# Shaping an antibody against a Providencia HEAT repeat protein

The target was a HEAT repeat domain-containing protein from Providencia, or possibly one domain of it: MDKVIVGMLTKLTFRVNDEIKIAAISALGDFKATIEYNDAIIRIIDLCQDPNKEVAVSAINTLSKLSIYFLHSSLPKH

The starting binder was an antibody Fv: VH: EVQLEESGGGLVTPGGSLRLSCAASGYSITLSVMSWVRQTPEKRLEWVAFIIVIIDVSSYPDTVKGRFTISRDDAKNTLYLQMSSLQSEDTAMYYCTRDMAPDRNYWGRGTTLTVSS VL: QAVVTQESALTTSPGETVTLTCRSSTGAVTDGGFANWVQEKPDHLFTGLIGAMGNRFAGVPVRFSGSLIGGKAALTITGAQTEDEAIYFCALSHKLRWVFGGGTKLTVL

The site was mostly helical. VH covered a hydrophobic patch formed by target I41, I42, I45 and F70. VL CDR-L3 made backbone hydrogen bonds to target E36 and N38, while CDR-L2 lay against T10, K11, F14 and D39.

Numbering runs sequentially along each chain rather than by an antibody scheme. Binder residues carry VH or VL, and all others belong to the target. Every structure and binding outcome here was computed, not measured. Each step modified the best design so far, called the reference, and was compared with it.

## The rim and CDR-L2

Step 1 paired VH I54A with VL G32S. The isoleucine had grazed target I45 and L63, and the glycine had brushed K3, V4 and G7. As far as predicted binding went, the pair was neutral, and the starting design remained the reference.

VH A54 still skimmed L63, VL S32 settled against K3, and VH S58 gained a backbone hydrogen bond with H78. These small changes at the edge apparently added up to little.

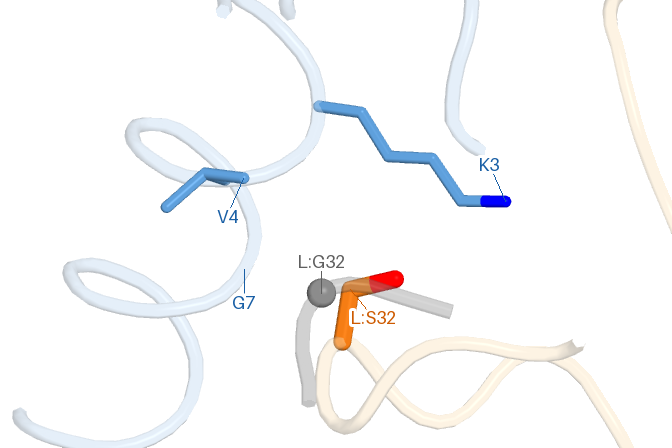
VL G32S beside target K3, V4 and G7, with the old side chain gray, the new one orange and target residues blue. Here and below, any dashes link polar atoms that lie close in one sampled model; the text counts only contacts that most of the models share.

Step 2 combined VH L31V/I54G with VL N36E. VH L31 had rested on Q49, VH I54 had grazed I45 and L63, and VL N36 had just reached D39. When these substitutions entered the reference, predicted binding was greatly weakened, and they were dropped.

No reliable pose emerged. A new carboxylate beside D39 and a more flexible CDR-H2 were both possible causes.

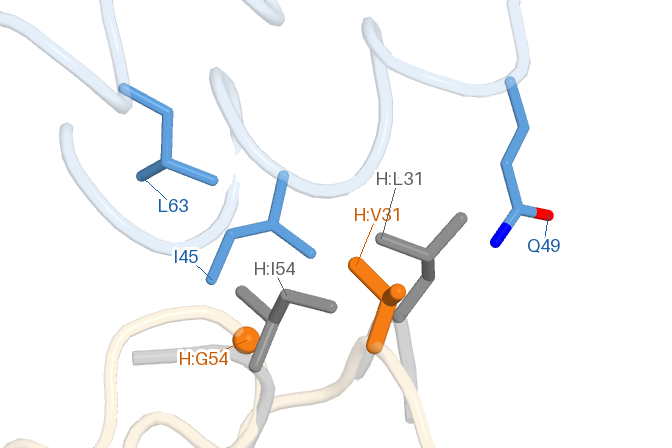
VH L31V/I54G with target I45, Q49 and L63.

Step 3 brought VL G54D/N55E to CDR-L2, where neither original residue had a lasting target contact. Predicted affinity improved, and this design became the reference.

VL D54 formed a salt bridge with K11, while VL E55 formed one with R15 and leaned on F14. VH P102 moved from D46 to F14, VL L96 reached L75, and VL M53 left T10 and K11. Giving the target's basic residues acidic partners probably drove the gain.

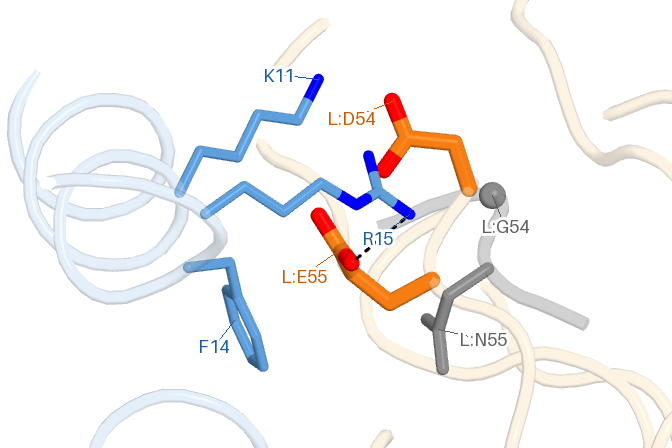
VL G54D/N55E with target K11, F14 and R15.

## The central helix around N38 and I42

Step 4 joined VH I52Y to VL S93Y/R97K. VH I52 had nestled among I41, I45 and F70. VL S93 had sat against N38, to which the VL R97 backbone was hydrogen-bonded. The binder's modelled grip loosened sharply, so the reference stood.

The complex could not be placed with confidence. Two tyrosines may have been too bulky for these close-fitting positions.

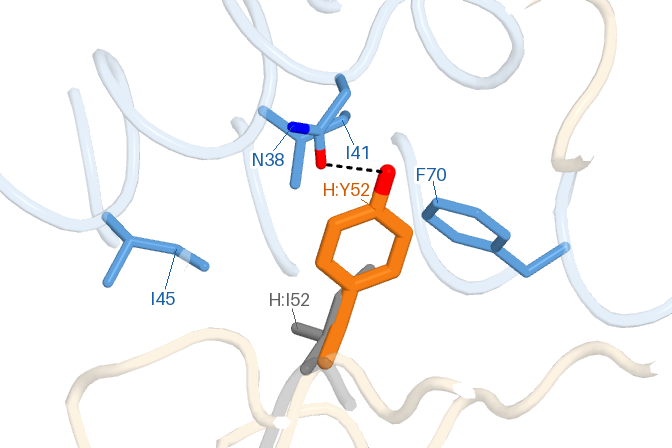
VH I52Y with target N38, I41, I45 and F70.

Step 5 made VH A101S/N105D in CDR-H3. The alanine had lightly touched I42, and the asparagine had no steady partner. For predicted binding, the pair was detrimental and was set aside.

VH S101 only brushed I42 and D46, and VH D105 found no partner either. VL E55 gained a salt bridge with K11, but VH I52 lost I45, VH Y60 lost H78 and VL L96 lost L75. The contacts at the substituted positions did not explain the decline.

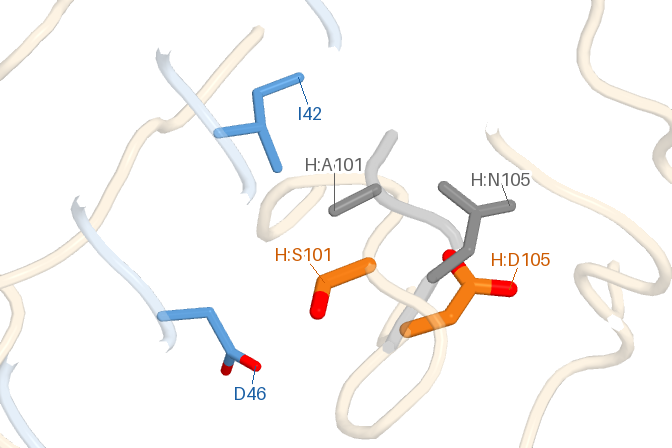
VH A101S/N105D with target I42 and D46.

Step 6 tried VH A101M with VL L96Q. The alanine had grazed I42, while the leucine had lain against F70 and L75 with its backbone bonded to N38. With both introduced, computed binding was much weaker, and neither was kept.

VH M101 reached F14 and D39 and made a backbone hydrogen bond to R43. VL Q96, however, gave up the leucine's contacts and took over the E36 backbone bond from VL K95. This suggested that CDR-L3 had slipped, at a cost the methionine's contacts could not cover.

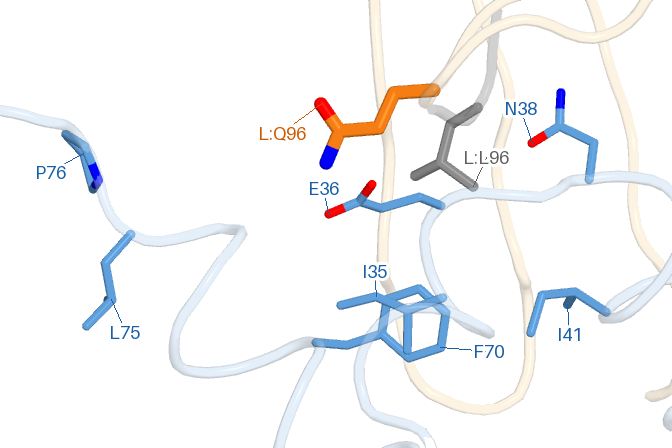
VL L96Q with target E36, N38, F70 and L75.

Step 7 introduced VH S59D and VL R97P. The serine had skimmed P76, and the arginine's backbone had bonded to N38. Predicted affinity fell steeply, leaving the reference in place.

VH D59 had no steady contact, VL P97 hardly met N38, and VL K95 again lost its bond to E36. Proline lacks a backbone NH and restricts loop shape, which may have disrupted these hydrogen bonds.

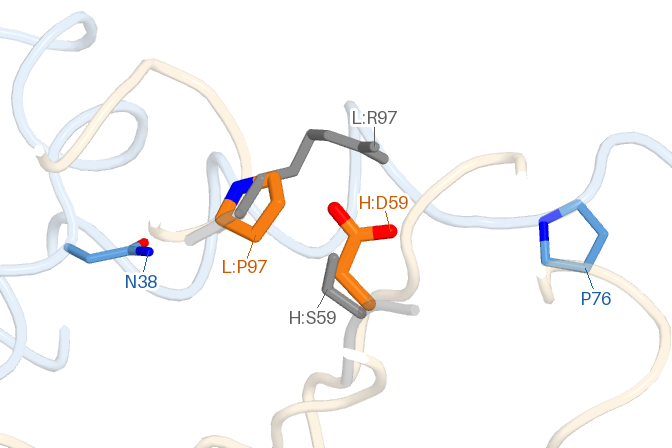
VL R97P and VH S59D with target N38 and P76.

Step 8 combined VH L31A/S59N with VL F34V. VH L31 had held Q49 through packing and a backbone hydrogen bond, VH S59 had brushed P76, and VL F34 had spanned G7, Y37 and D39. The altered binder's predicted hold was far looser, and it was discarded.

There was no trustworthy pose to inspect. Shrinking two large hydrophobic side chains plausibly removed support on both sides of the site.

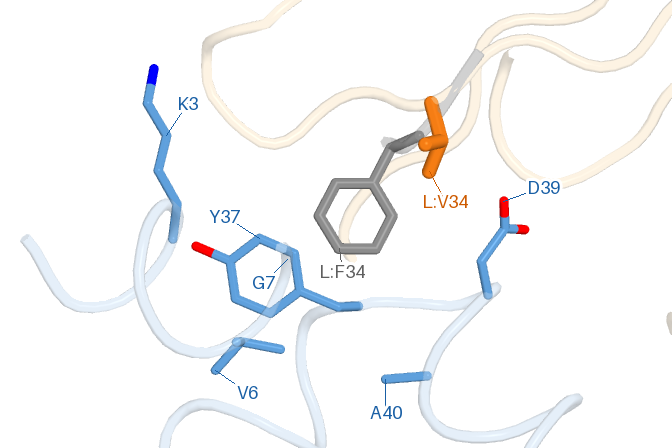
VL F34V with target G7, Y37, D39 and their neighbors.

## CDR-H3 and the flanking loops

Step 9 made VH D99H/A101S, replacing two residues that had only grazed I42. In terms of predicted binding, the pair was beneficial, and it joined the reference.

VH H99 sat firmly against I42. VH S101 met F14 and R43 and made a backbone hydrogen bond to R43, although VL L96 lost L75. Closer packing by CDR-H3 was the likely benefit. The same serine had lacked these contacts in step 5, so its value seemed to depend on its neighbors.

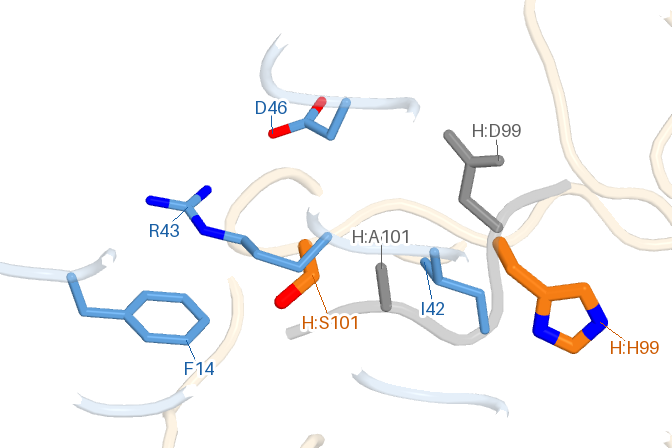
VH D99H/A101S with target F14, I42, R43 and D46.

Step 10 tested VH L31N/H99N. The leucine had packed against and backbone-bonded to Q49, and the histidine had covered I42. Once the asparagines were introduced, modelled binding weakened, and the reference was retained.

VH N31 still met Q49 but lost the hydrogen bond, VH N99 scarcely reached I42, and VH S101 lost its packing against R43. A small polar amide probably covered I42 less well than a ring, though either substitution could have been responsible.

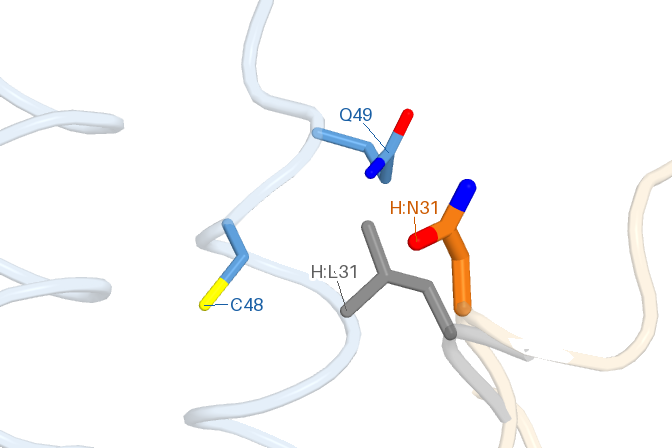
VH L31N with target C48 and Q49.

Step 11 put VH S59D together with VL G32I/N36Q. The serine had brushed P76, the glycine had skimmed K3 and G7, and the asparagine had by now formed a hydrogen bond to D39. Expected affinity worsened greatly, and nothing was carried forward.

No dependable complex was found. Crowding in CDR-L1 or loss of the D39 bond might have contributed, as might the added charge.

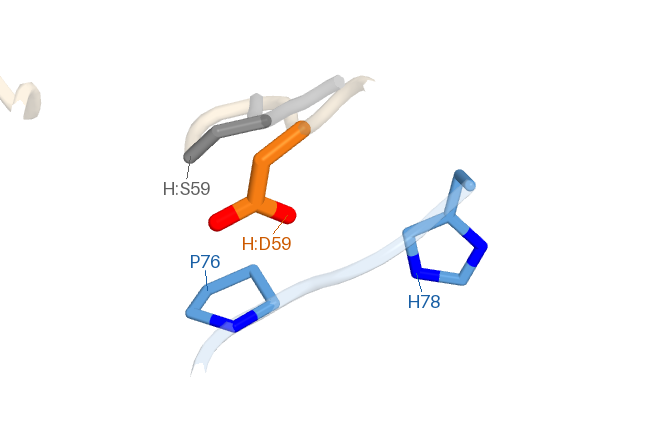
VH S59D laid onto the reference's pose, with target P76 and H78.

## CDR-L3 and the surfaces around F70 and F14

Step 12 made VL G32L/S93K. The glycine had lightly touched K3 and G7, and the serine had rested on N38. The binder's computed grip was much looser, and the pair was rejected.

VL L32 found no stable contact. VL K93 stayed against N38, but VL H94 lost Y37 and VL W98 lost I42. The long lysine may have displaced its neighbors in the loop.

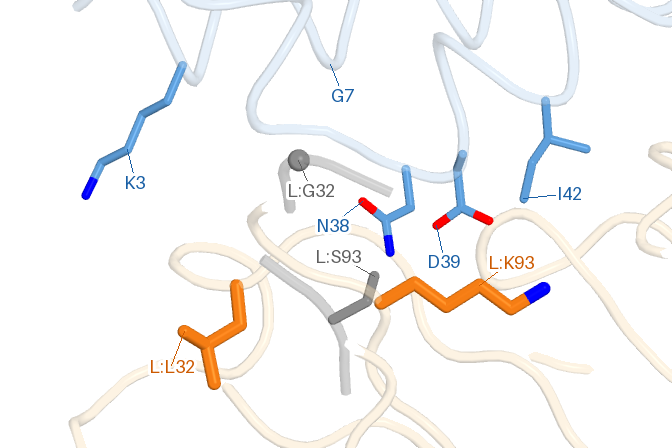
VL G32L/S93K with target K3, G7, N38, D39 and I42.

Step 13 combined VH L31N/S101Q with VL S93T. VH L31 had engaged Q49, VH S101 had met F14 and R43, and VL S93 had touched N38. The set was predicted to be detrimental to binding and was not adopted.

VH N31 kept both kinds of contact with Q49, and VL T93 added a hydrogen bond to D39. VH Q101 retained F14 and the backbone bond to R43 but no longer packed against that arginine. Such modest changes offered no clear explanation.

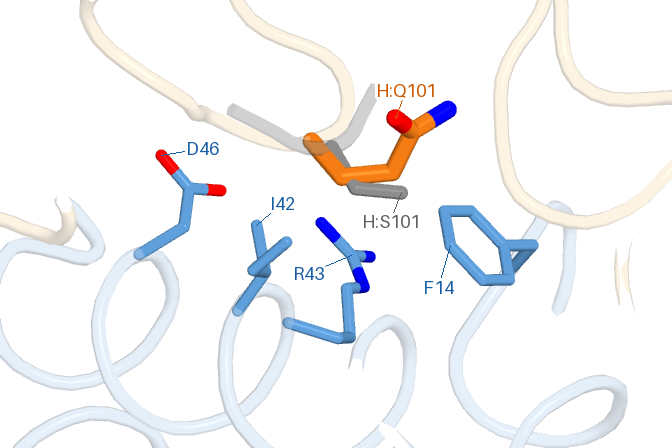
VH S101Q with target F14, I42, R43 and D46.

Step 14 paired VH V57W with VL L96Y. Both old residues had leaned on F70, and the leucine's backbone had bonded to N38. With the aromatics in place, predicted binding weakened, so the reference stayed.

VH W57 covered F70 and L75. VL Y96 left N38 and F70 for E36 and L75, while VL S93 lost its packing on N38 and VL H94 lost Y37. As in step 6, CDR-L3 appeared to shift, here perhaps because two large rings crowded F70.

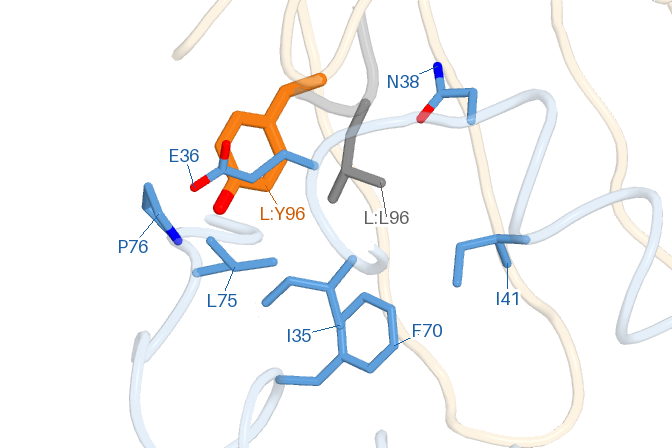
VL L96Y with target E36, N38, F70 and L75.

Step 15 introduced VL E55N/L96M. In this reference the glutamate had rested on F14 without a steady salt bridge, and the leucine had held F70 and N38. Predicted affinity worsened, and both substitutions were dropped.

The new residues kept the same partners, so contacts did not account for the result. Losing a negative charge near K11 and R15 was one possibility, and methionine's greater flexibility another.

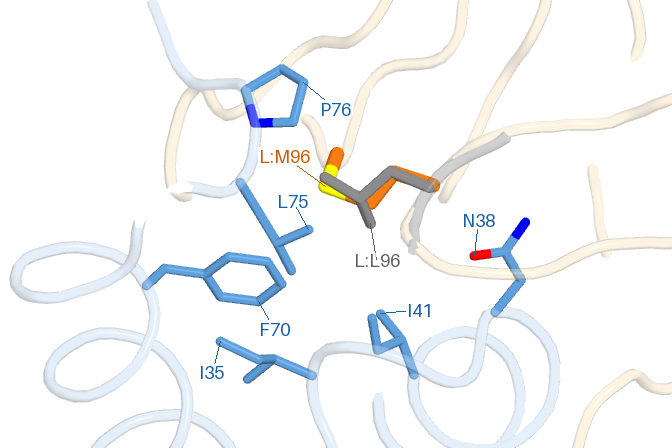
VL L96M with target N38, I41, F70 and L75.

Step 16 made VH I55L/S58T/S101E. VH I55 had lain against S67 and F70, VH S58 had brushed P76, K77 and H78, and VH S101 had engaged F14 and R43. The binder's modelled grip tightened, making this the new reference.

VH L55 added L63 to its partners, while VH T58 stayed peripheral. VH E101 lay along F14, D39 and I42 and kept the backbone bond to R43. VL F34 also gained K11, and VL A52 gained F14. The broader packing seemingly outweighed any repulsion between the glutamate and nearby D39.

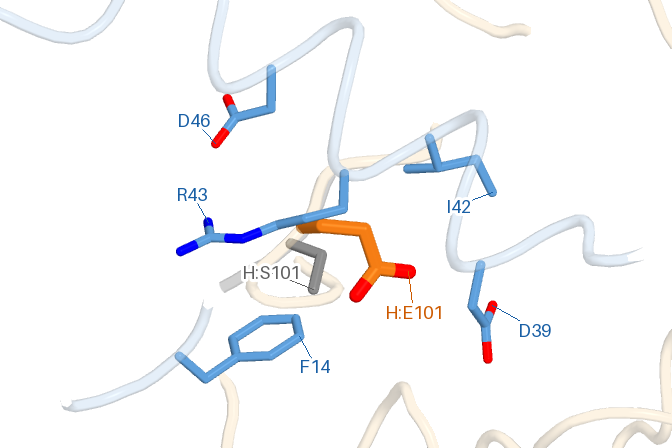
VH S101E with target F14, D39, I42, R43 and D46.

## The whole interface

The best design came from step 16 and carried VH I55L/S58T/D99H/A101E and VL G54D/N55E relative to the start. It was predicted to bind far better than the starting Fv, with a confidently modelled interface.

Its sequence was: VH: EVQLEESGGGLVTPGGSLRLSCAASGYSITLSVMSWVRQTPEKRLEWVAFIIVILDVTSYPDTVKGRFTISRDDAKNTLYLQMSSLQSEDTAMYYCTRHMEPDRNYWGRGTTLTVSS VL: QAVVTQESALTTSPGETVTLTCRSSTGAVTDGGFANWVQEKPDHLFTGLIGAMDERFAGVPVRFSGSLIGGKAALTITGAQTEDEAIYFCALSHKLRWVFGGGTKLTVL

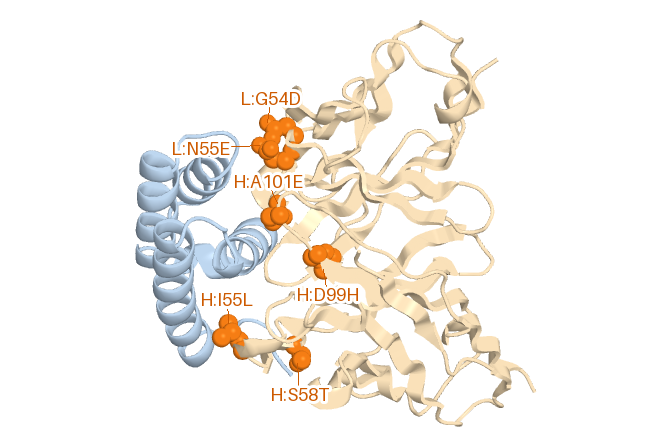
The whole final complex, with the target pale blue, the binder pale orange and side chains that differ from the start as orange spheres.

Every step changed several residues, so lessons about single positions remain inferences. On the hydrophobic patch, the predictions favored aliphatic side chains: VH V33 on I42, VH I52 on I41 and F70, and VH L55, VH V57 and VL L96 around F70. VH L31 and the aromatic VL F34 supported the flanks.

In CDR-H3, they favored VH H99 against I42, together with a residue at VH 101 that met F14 and backbone-bonded to R43, although those contacts alone did not ensure a gain. In CDR-L2, they favored acidic residues at VL 54 and 55 facing the basic patch, with the salt bridge from VL E55 to R15 present in the final model.

They also favored leaving CDR-L3 intact, with a small serine at VL 93, leucine at VL 96, and the backbone of VL 95 to 97 bonded to E36 and N38. The combinations to avoid were those that disturbed this loop, put large aromatics around F70, trimmed VL F34, or replaced VH L31, VH S59 or VL N36.